Client: My target is the UPF0102 protein RD1_1191, and my binder is a nanobody.

The target sequence is: MTQMPQTNARVHAGRMAYHAGLSAEASVIREYESHGYVFEAQRWRGQVGEIDLVLRKSGLVVFVEVKKSKSFERAALRISPTQKRRIFATGEEFVAQEPQGLLTDMRFDVALVDAAGAVQILENALSEG

The starting nanobody is: EVQLVESGGGLVQPGGSLTLSCAASGFTVSSYSTAWYRQAPGKKRELVAGIFPSGIINYDDSVKGRFTISRDNAKNSVYLQMNSLRAEDTAVYYCARKKGTFTPSSDVVWGQGTLVTVSS

Predicted starting complex, target first:
Amino acid sequence: MTQMPQTNARVHAGRMAYHAGLSAEASVIREYESHGYVFEAQRWRGQVGEIDLVLRKSGLVVFVEVKKSKSFERAALRISPTQKRRIFATGEEFVAQEPQGLLTDMRFDVALVDAAGAVQILENALSEG
Amino acid sequence: EVQLVESGGGLVQPGGSLTLSCAASGFTVSSYSTAWYRQAPGKKRELVAGIFPSGIINYDDSVKGRFTISRDNAKNSVYLQMNSLRAEDTAVYYCARKKGTFTPSSDVVWGQGTLVTVSS
């Protein structure tokens, strides 16, 4: 097991840390990097949409939608079916350029950032079928 | 139960054309990502062209302008039109399906392949 699940300690530490001047996306990038991910792209635009963040870990490509939220409740994850399809299509376009093409492992996450700058990463939050 | 069956391979002269077909059963072709890969002797399997549920199409640079992928939902099939064939296009061509963008690569369904030989 090379990755720990999101824990209360992570949320707690994020809520205790205030990072003046950091954007929501910058806070998310730092959170992923603390877990061994390598940042690749911000606001990667395909033909039909845009992905907020793209990161990598050991051959896995992770696409992240960043949302500002007053709470970490899962209701904050409501993304319209149209937007979800657009995000998926954009991720498909990204991996189509990868050497492994269709075989590229990918994951679609949502990252929530509250007003205090705390970050919660919800892995696979968009991939429910 | 899920199957992909390739056909249309054969021997062709350089500069010639072939159409490969991938007949899908057990699933609706427009609901899944489908791609053509090829493998020449002693080489790794490489992407040729893909079509995704969104309708986005992508080609490997080596085949752009010469190959065209298409999807026929009424026949539940995917095609690869290959024009201006070159000796380096000689390979076994495989049709592959992935349930969606989010499934692990281990869940890819492969056909058995069809041989294309480009020889003068």
């Amino acid at each position: 097991m090379t990755q720990m699940p999101q824990t209360n300690a992570r949320v707690h530490a994020g809520r205790m840390a205030y990072h003046a001047g950091l954007s929501a996306e910058a806070s998310v990038i730092r959170e992923y990097e603390s877990h061994g991910y390598v940042f690749e792209a911000q606001r990667w635009r395909g033909q039909v949409g845009e992905i907020d963040l793209v990161l990598r870990k050991s051959g896995l490509v992770v696409f992240v939608e960043v949302k500002k939220s007053k709470s970490f409740e899962r209701a904050a994850l409501r993304i319209s079916p149209t937007q979800k399809r657009r995000i998926f299509a954009t991720g498909e376009e990204f991996v189509a350029q990868e050497p492994q093409g269709l075989l590229t492992d990918m994951r679609f996450d949502v990252a929530l950032v509250d007003a205090a700058g705390a970050v919660q990463i919800l892995e696979n939050a968009l991939s429910e079928g | 139960e899920v199957q992909l069956v390739e056909s249309g391979g054969g021997l062709v002269q350089p500069g010639g054309s072939l159409t490969l077909s991938c007949a899908a059963s057990g699933f609706t072709v427009s609901s899944y990502s489908t791609a053509w890969y090829r493998q020449a002797p002693g080489k790794k399997r490489e992407l040729v062209a893909g079509i995704f549920p969104s309708g986005i199409i992508n080609y490997d640079d080596s085949v752009k302008g010469r190959f065209t992928i298409s999807r026929d939902n009424a026949k539940n099939s995917v095609y690869l039109q290959m024009n201006s064939l070159r000796a380096e296009d000689t390979a076994v061509y495989y049709c592959a399906r992935k349930k969606g963008t989010f499934t692990p690569s281990s869940d890819v369904v492969w056909g058995q392949g069809t041989l294309v030989t480009v020889s003068s």

What does the site look like?

Consultant: It spans a target helix running through F88, E92 and A96, a loop carrying L102 to D105, and a strand with M106 and F108. The nanobody's CDR2 lies against the helix, its framework Y37 and W110 meet the loop, and CDR3 reaches all three parts. All structures and outcomes here come from computational predictions of the interface, not from measurements.

Client: What does N58L in CDR2 do?

Consultant: The modelled interaction gets much weaker. N58 rests against target A96, whereas the leucine mutant cannot be placed reliably on the target, leaving no contacts to explain the drop. The starting design stays.

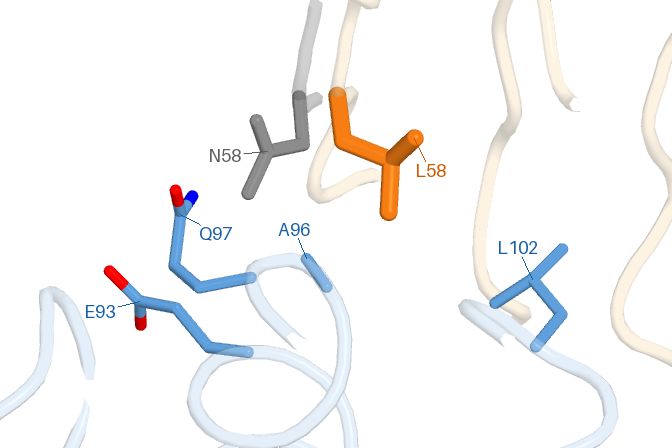
N58L is shown with the old side chain in gray, the new one in orange, and target E93, A96, Q97 and L102 in blue. In every panel, a dashed line is a polar contact in that particular model; the text follows the consensus of the predictions, so the two can differ.

Client: And F52N, in the same loop?

Consultant: It is predicted to diminish binding sharply, so F52 stays. The ring lies across target E92 and A96, and with asparagine no dependable arrangement emerges. A small polar amide probably cannot replace that broad cover over the helix.

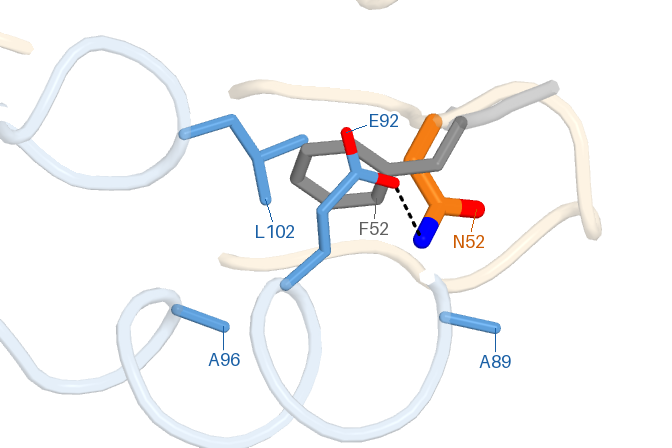
F52N is shown with target A89, E92, A96 and L102.

Client: How about S33L/F102V, in CDR1 and CDR3?

Consultant: This mutant scores far below the starting design. Binder S33 only grazes target E92 and L102, while binder F102 sits against target F88 and F108. The mutant's placement is uncertain. Losing the aromatic contact is a plausible cause, but crowding by the new leucine could also contribute.

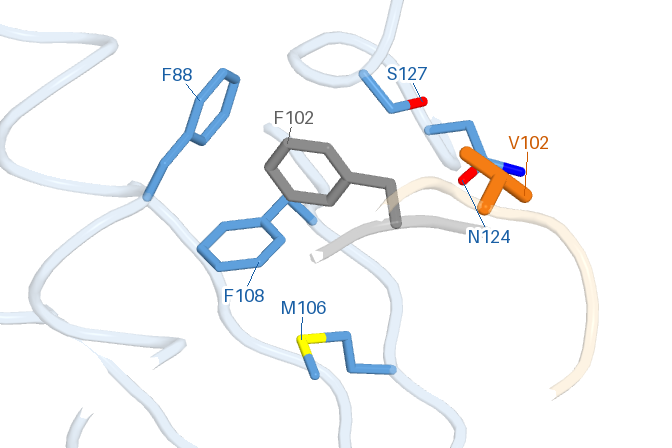
F102V is laid onto the earlier design's pose, beside target F88, M106 and F108.

Client: What about N58I/S105H, in CDR2 and CDR3?

Consultant: Predicted binding is essentially unchanged, and neither change is kept. I58 still touches target A96 and adds G101, while binder S33 gains contact with target L102. H105 retains the packing against target L103 and the backbone hydrogen bond to D105, but loses serine's side-chain bond to that aspartate. Gains and losses may cancel. The contacts don't explain why isoleucine is tolerated here when leucine alone is not.

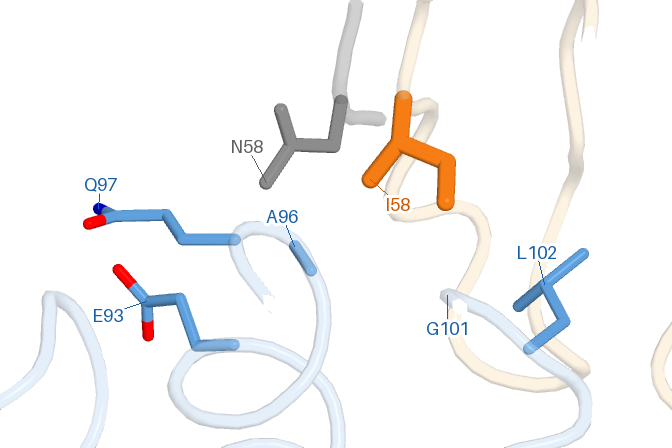
N58I is shown with target A96, G101 and L102.

Client: What happens with T34V/T101L, in CDR1 and CDR3?

Consultant: The modelled interaction gets much stronger, making this the best design so far. Binder T101 hydrogen-bonds to target E92 and touches M106; leucine instead lies against F88, G91 and V95 on the target helix. Binder F102 also gains target L126. Glycine has no side chain, so G91 plausibly leaves a hollow that suits a nonpolar group. V34 only brushes target L102, which suggests leucine matters more, though this pair doesn't separate them.

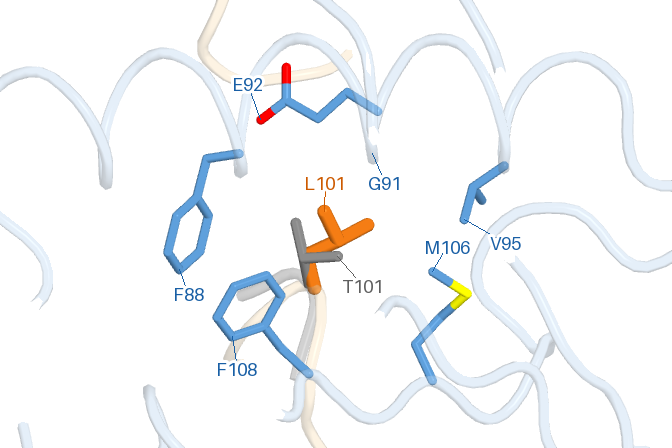
T101L is shown among target F88, G91, E92, V95 and M106.

Client: On that background, what does S105G in CDR3 do?

Consultant: It is predicted to destabilize the complex greatly, so S105 stays. Glycine keeps the backbone hydrogen bond to target D105 but loses the side-chain bond and the contact with target L103. The nanobody shifts: its K98 gains a salt bridge to D105, while its Y37 loses hydrogen bonds to the target backbone at Q100 and L103. Since the histidine mutant also lacks the hydroxyl, lost packing or added flexibility seems the likelier cause.

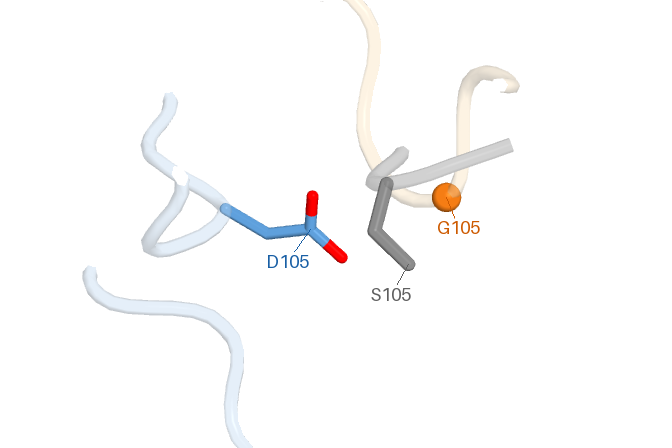
S105G is shown beside target D105, with the old binder laid onto the new pose.

Client: And L101V, back in CDR3?

Consultant: Valine is predicted to boost binding, and this becomes the best design so far. It keeps leucine's contacts with target G91 and V95 and trades F88 for E92. The shorter, branched side chain may fit more snugly against the helix while remaining nonpolar.

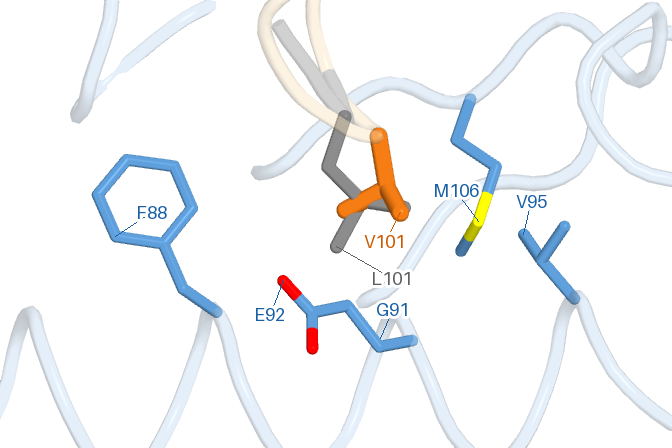
L101V is shown with target F88, G91, E92 and V95.

Client: What about its neighbor, with F102Y?

Consultant: That scores below the best design so far, so F102 stays. The phenylalanine nestles among target F63, I87, F88, M106, R107, F108 and L126, a largely hydrophobic pocket. Tyrosine keeps F88, M106 and F108 but hydrogen-bonds to target E92, and the nanobody moves, separating its Y37 from target L102. The hydroxyl probably favors a polar partner over burial in the pocket.

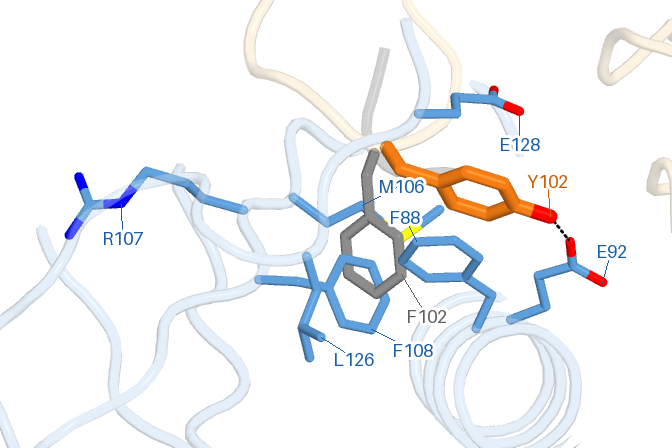
F102Y is shown with target F88, E92, M106, F108 and L126.

Client: How does G100N in CDR3 fare?

Consultant: It is computed to be favorable and joins the best design so far. Glycine makes no lasting contact with the target, whereas asparagine leans against target F88. The amide may cover more of that ring, and replacing glycine could also steady the loop.

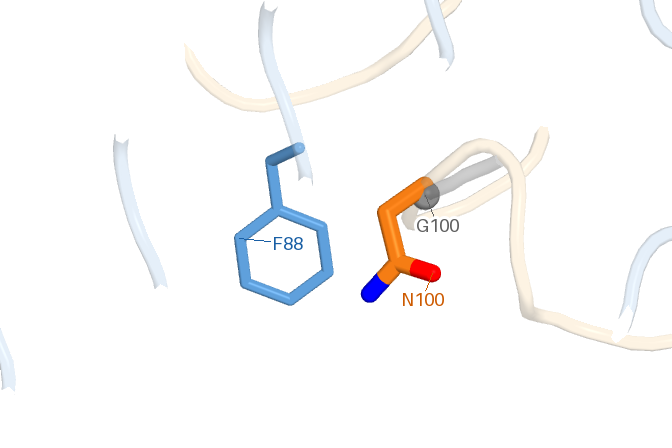
G100N is shown beside target F88.

Client: What does I56V do in CDR2?

Consultant: The modelled interaction gets far weaker, and I56 is retained. Isoleucine spans target E92 and E93, while valine, one carbon shorter, reaches only E93. Glutamates have nonpolar stems that offer useful packing, so reach may matter, although this small loss hardly explains so large a drop.

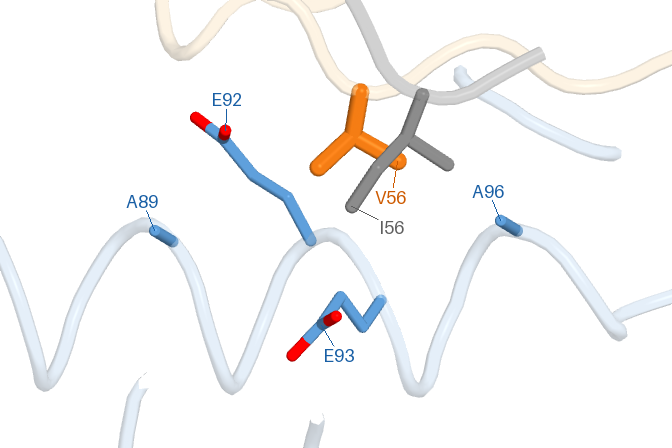
I56V is shown with target A89, E92, E93 and A96.

Client: And V101T in CDR3?

Consultant: Restoring threonine is computed to be strongly unfavorable, so V101 stays. Both residues touch target G91, V95 and M106, but threonine loses the packing against E92. They have nearly the same shape, with a hydroxyl replacing a methyl, so the cost probably comes from burying a polar group. This single change supports the idea that the position prefers a nonpolar side chain.

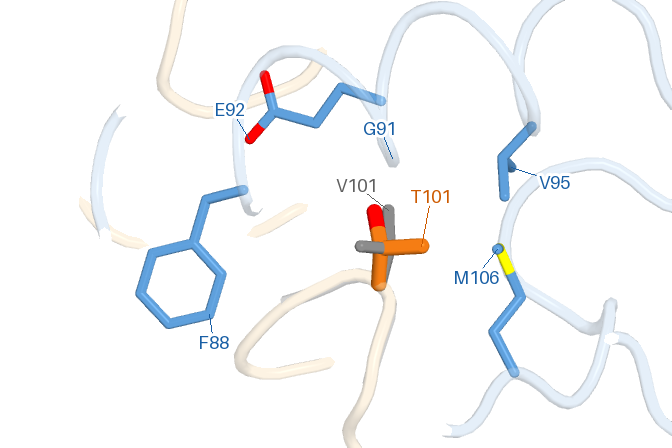
V101T is shown among target G91, E92, V95 and M106.

Client: What about K98F/T103V, both in CDR3?

Consultant: The pair is predicted to diminish binding greatly and is dropped. Binder K98 lies along target L102 and hydrogen-bonds to the backbone of L102 and T104. Phenylalanine cannot make those bonds and touches target L103 instead. The nanobody repositions, and its S33, A35 and Y37 lose their packing against L102. Binder T103 only skims target D105, and V103 has no stable contact, so I suspect the lysine's loss, without proof.

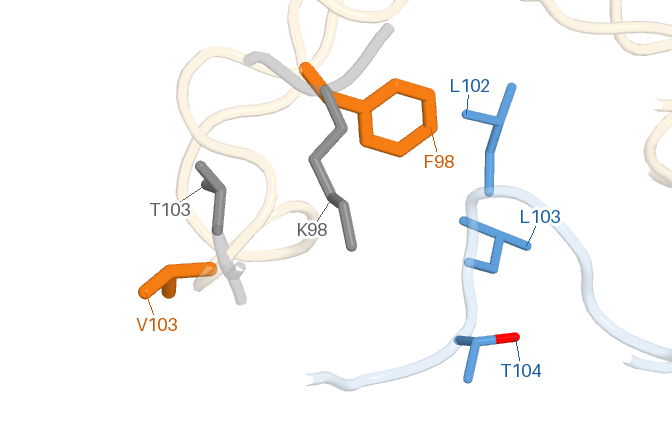
K98F/T103V is shown with target L102, L103 and T104.

Client: What happens with P53R in CDR2?

Consultant: It scores about level with the best design so far and isn't adopted. Proline just brushes target E92, and arginine only grazes E92 and F88, with no salt bridge despite its charge. Binder S33 and V108 lose contact with target L102, at no evident net cost.

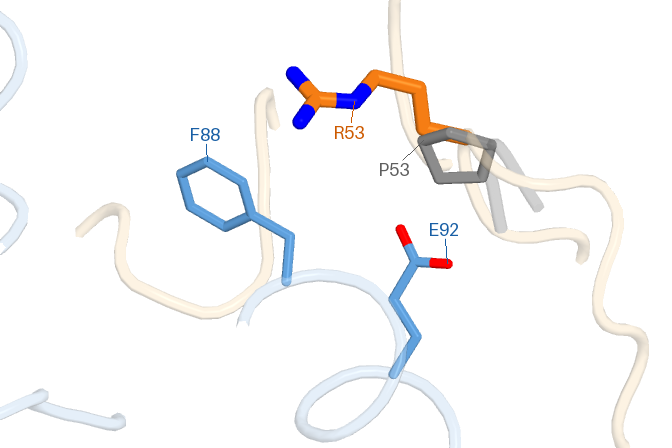
P53R is shown near target F88 and E92.

Client: And K98G/T103A in CDR3?

Consultant: This mutant is predicted to destabilize the complex severely, so neither change is kept. Glycine gives up the lysine's hydrogen bonds and scarcely reaches target L102 and L103, while A103 loses threonine's faint contact with target D105. The binder shifts, and its Y37 loses its bonds to the backbone of L102 and L103. K98 may help hold the framework against this loop, though again it isn't changed alone.

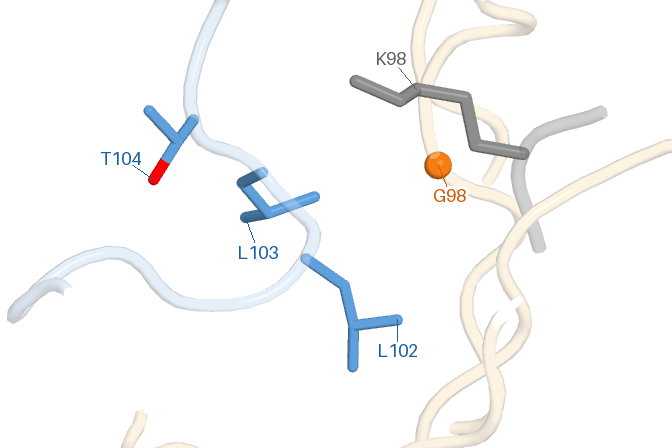
K98G is shown with target L102, L103 and T104.

Client: How about K98E/S105I, also in CDR3?

Consultant: It scores far below the best design so far. Glutamate still touches target L102 but cannot donate the lysine's hydrogen bonds, and its charge may repel target D105. Isoleucine loses serine's contacts with target L103 and D105. The nanobody moves, breaking its Y37 bonds to target Q100 and L102. Either change could be responsible.

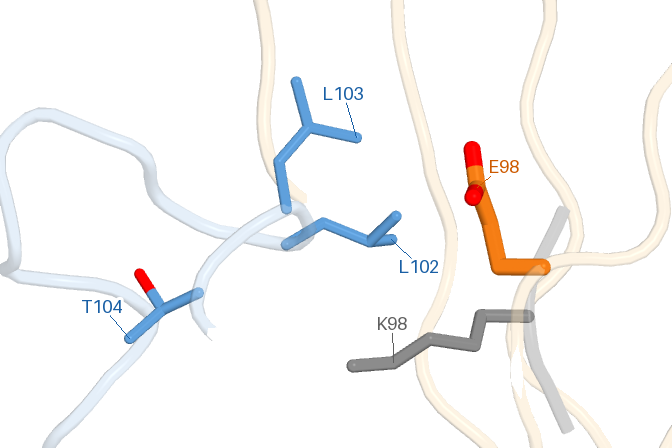
K98E is shown with target L102, L103 and T104.

Client: Which design comes out best overall?

Consultant: The one carrying T34V/G100N/T101V. It scores far above the start, and its interface is predicted with confidence.

Its sequence is: EVQLVESGGGLVQPGGSLTLSCAASGFTVSSYSVAWYRQAPGKKRELVAGIFPSGIINYDDSVKGRFTISRDNAKNSVYLQMNSLRAEDTAVYYCARKKNVFTPSSDVVWGQGTLVTVSS

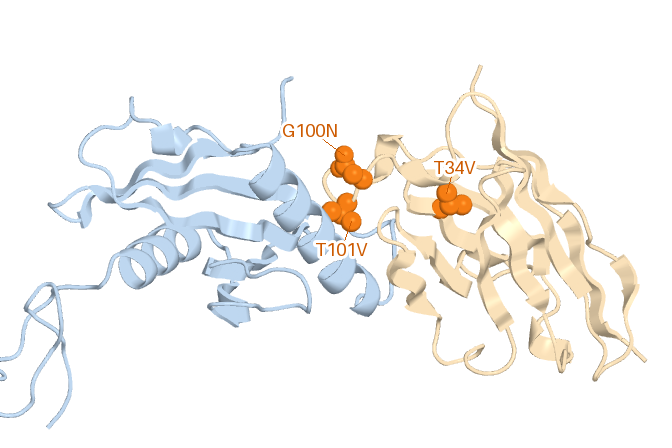
The whole final complex is shown with the target in pale blue, the binder in pale orange, and the T34V/G100N/T101V side chains as orange spheres.

Client: So what does this target want from a binder?

Consultant: The predictions favor a hydrophobic CDR3 tip: a compact valine at 101 against target G91 and V95, and phenylalanine at 102 in the pocket around target F88 and F108, with binder N100 alongside F88. In CDR2, they favor aromatic F52 and the reach of I56 over the target helix. At the target loop, they favor the hydrogen-bond donors Y37 and K98 facing its backbone, with binder S105 meeting target L103 and D105.

They disfavor added hydroxyls at binder positions 101 and 102, the smaller replacements at 52 and 56, leucine at 58 and glycine at 105. Replacing K98 also looks costly, though that evidence comes only from paired changes. Every mutant that shifts the nanobody and loosens Y37's hold on the target loop is predicted to bind more weakly, even when it gains contacts elsewhere.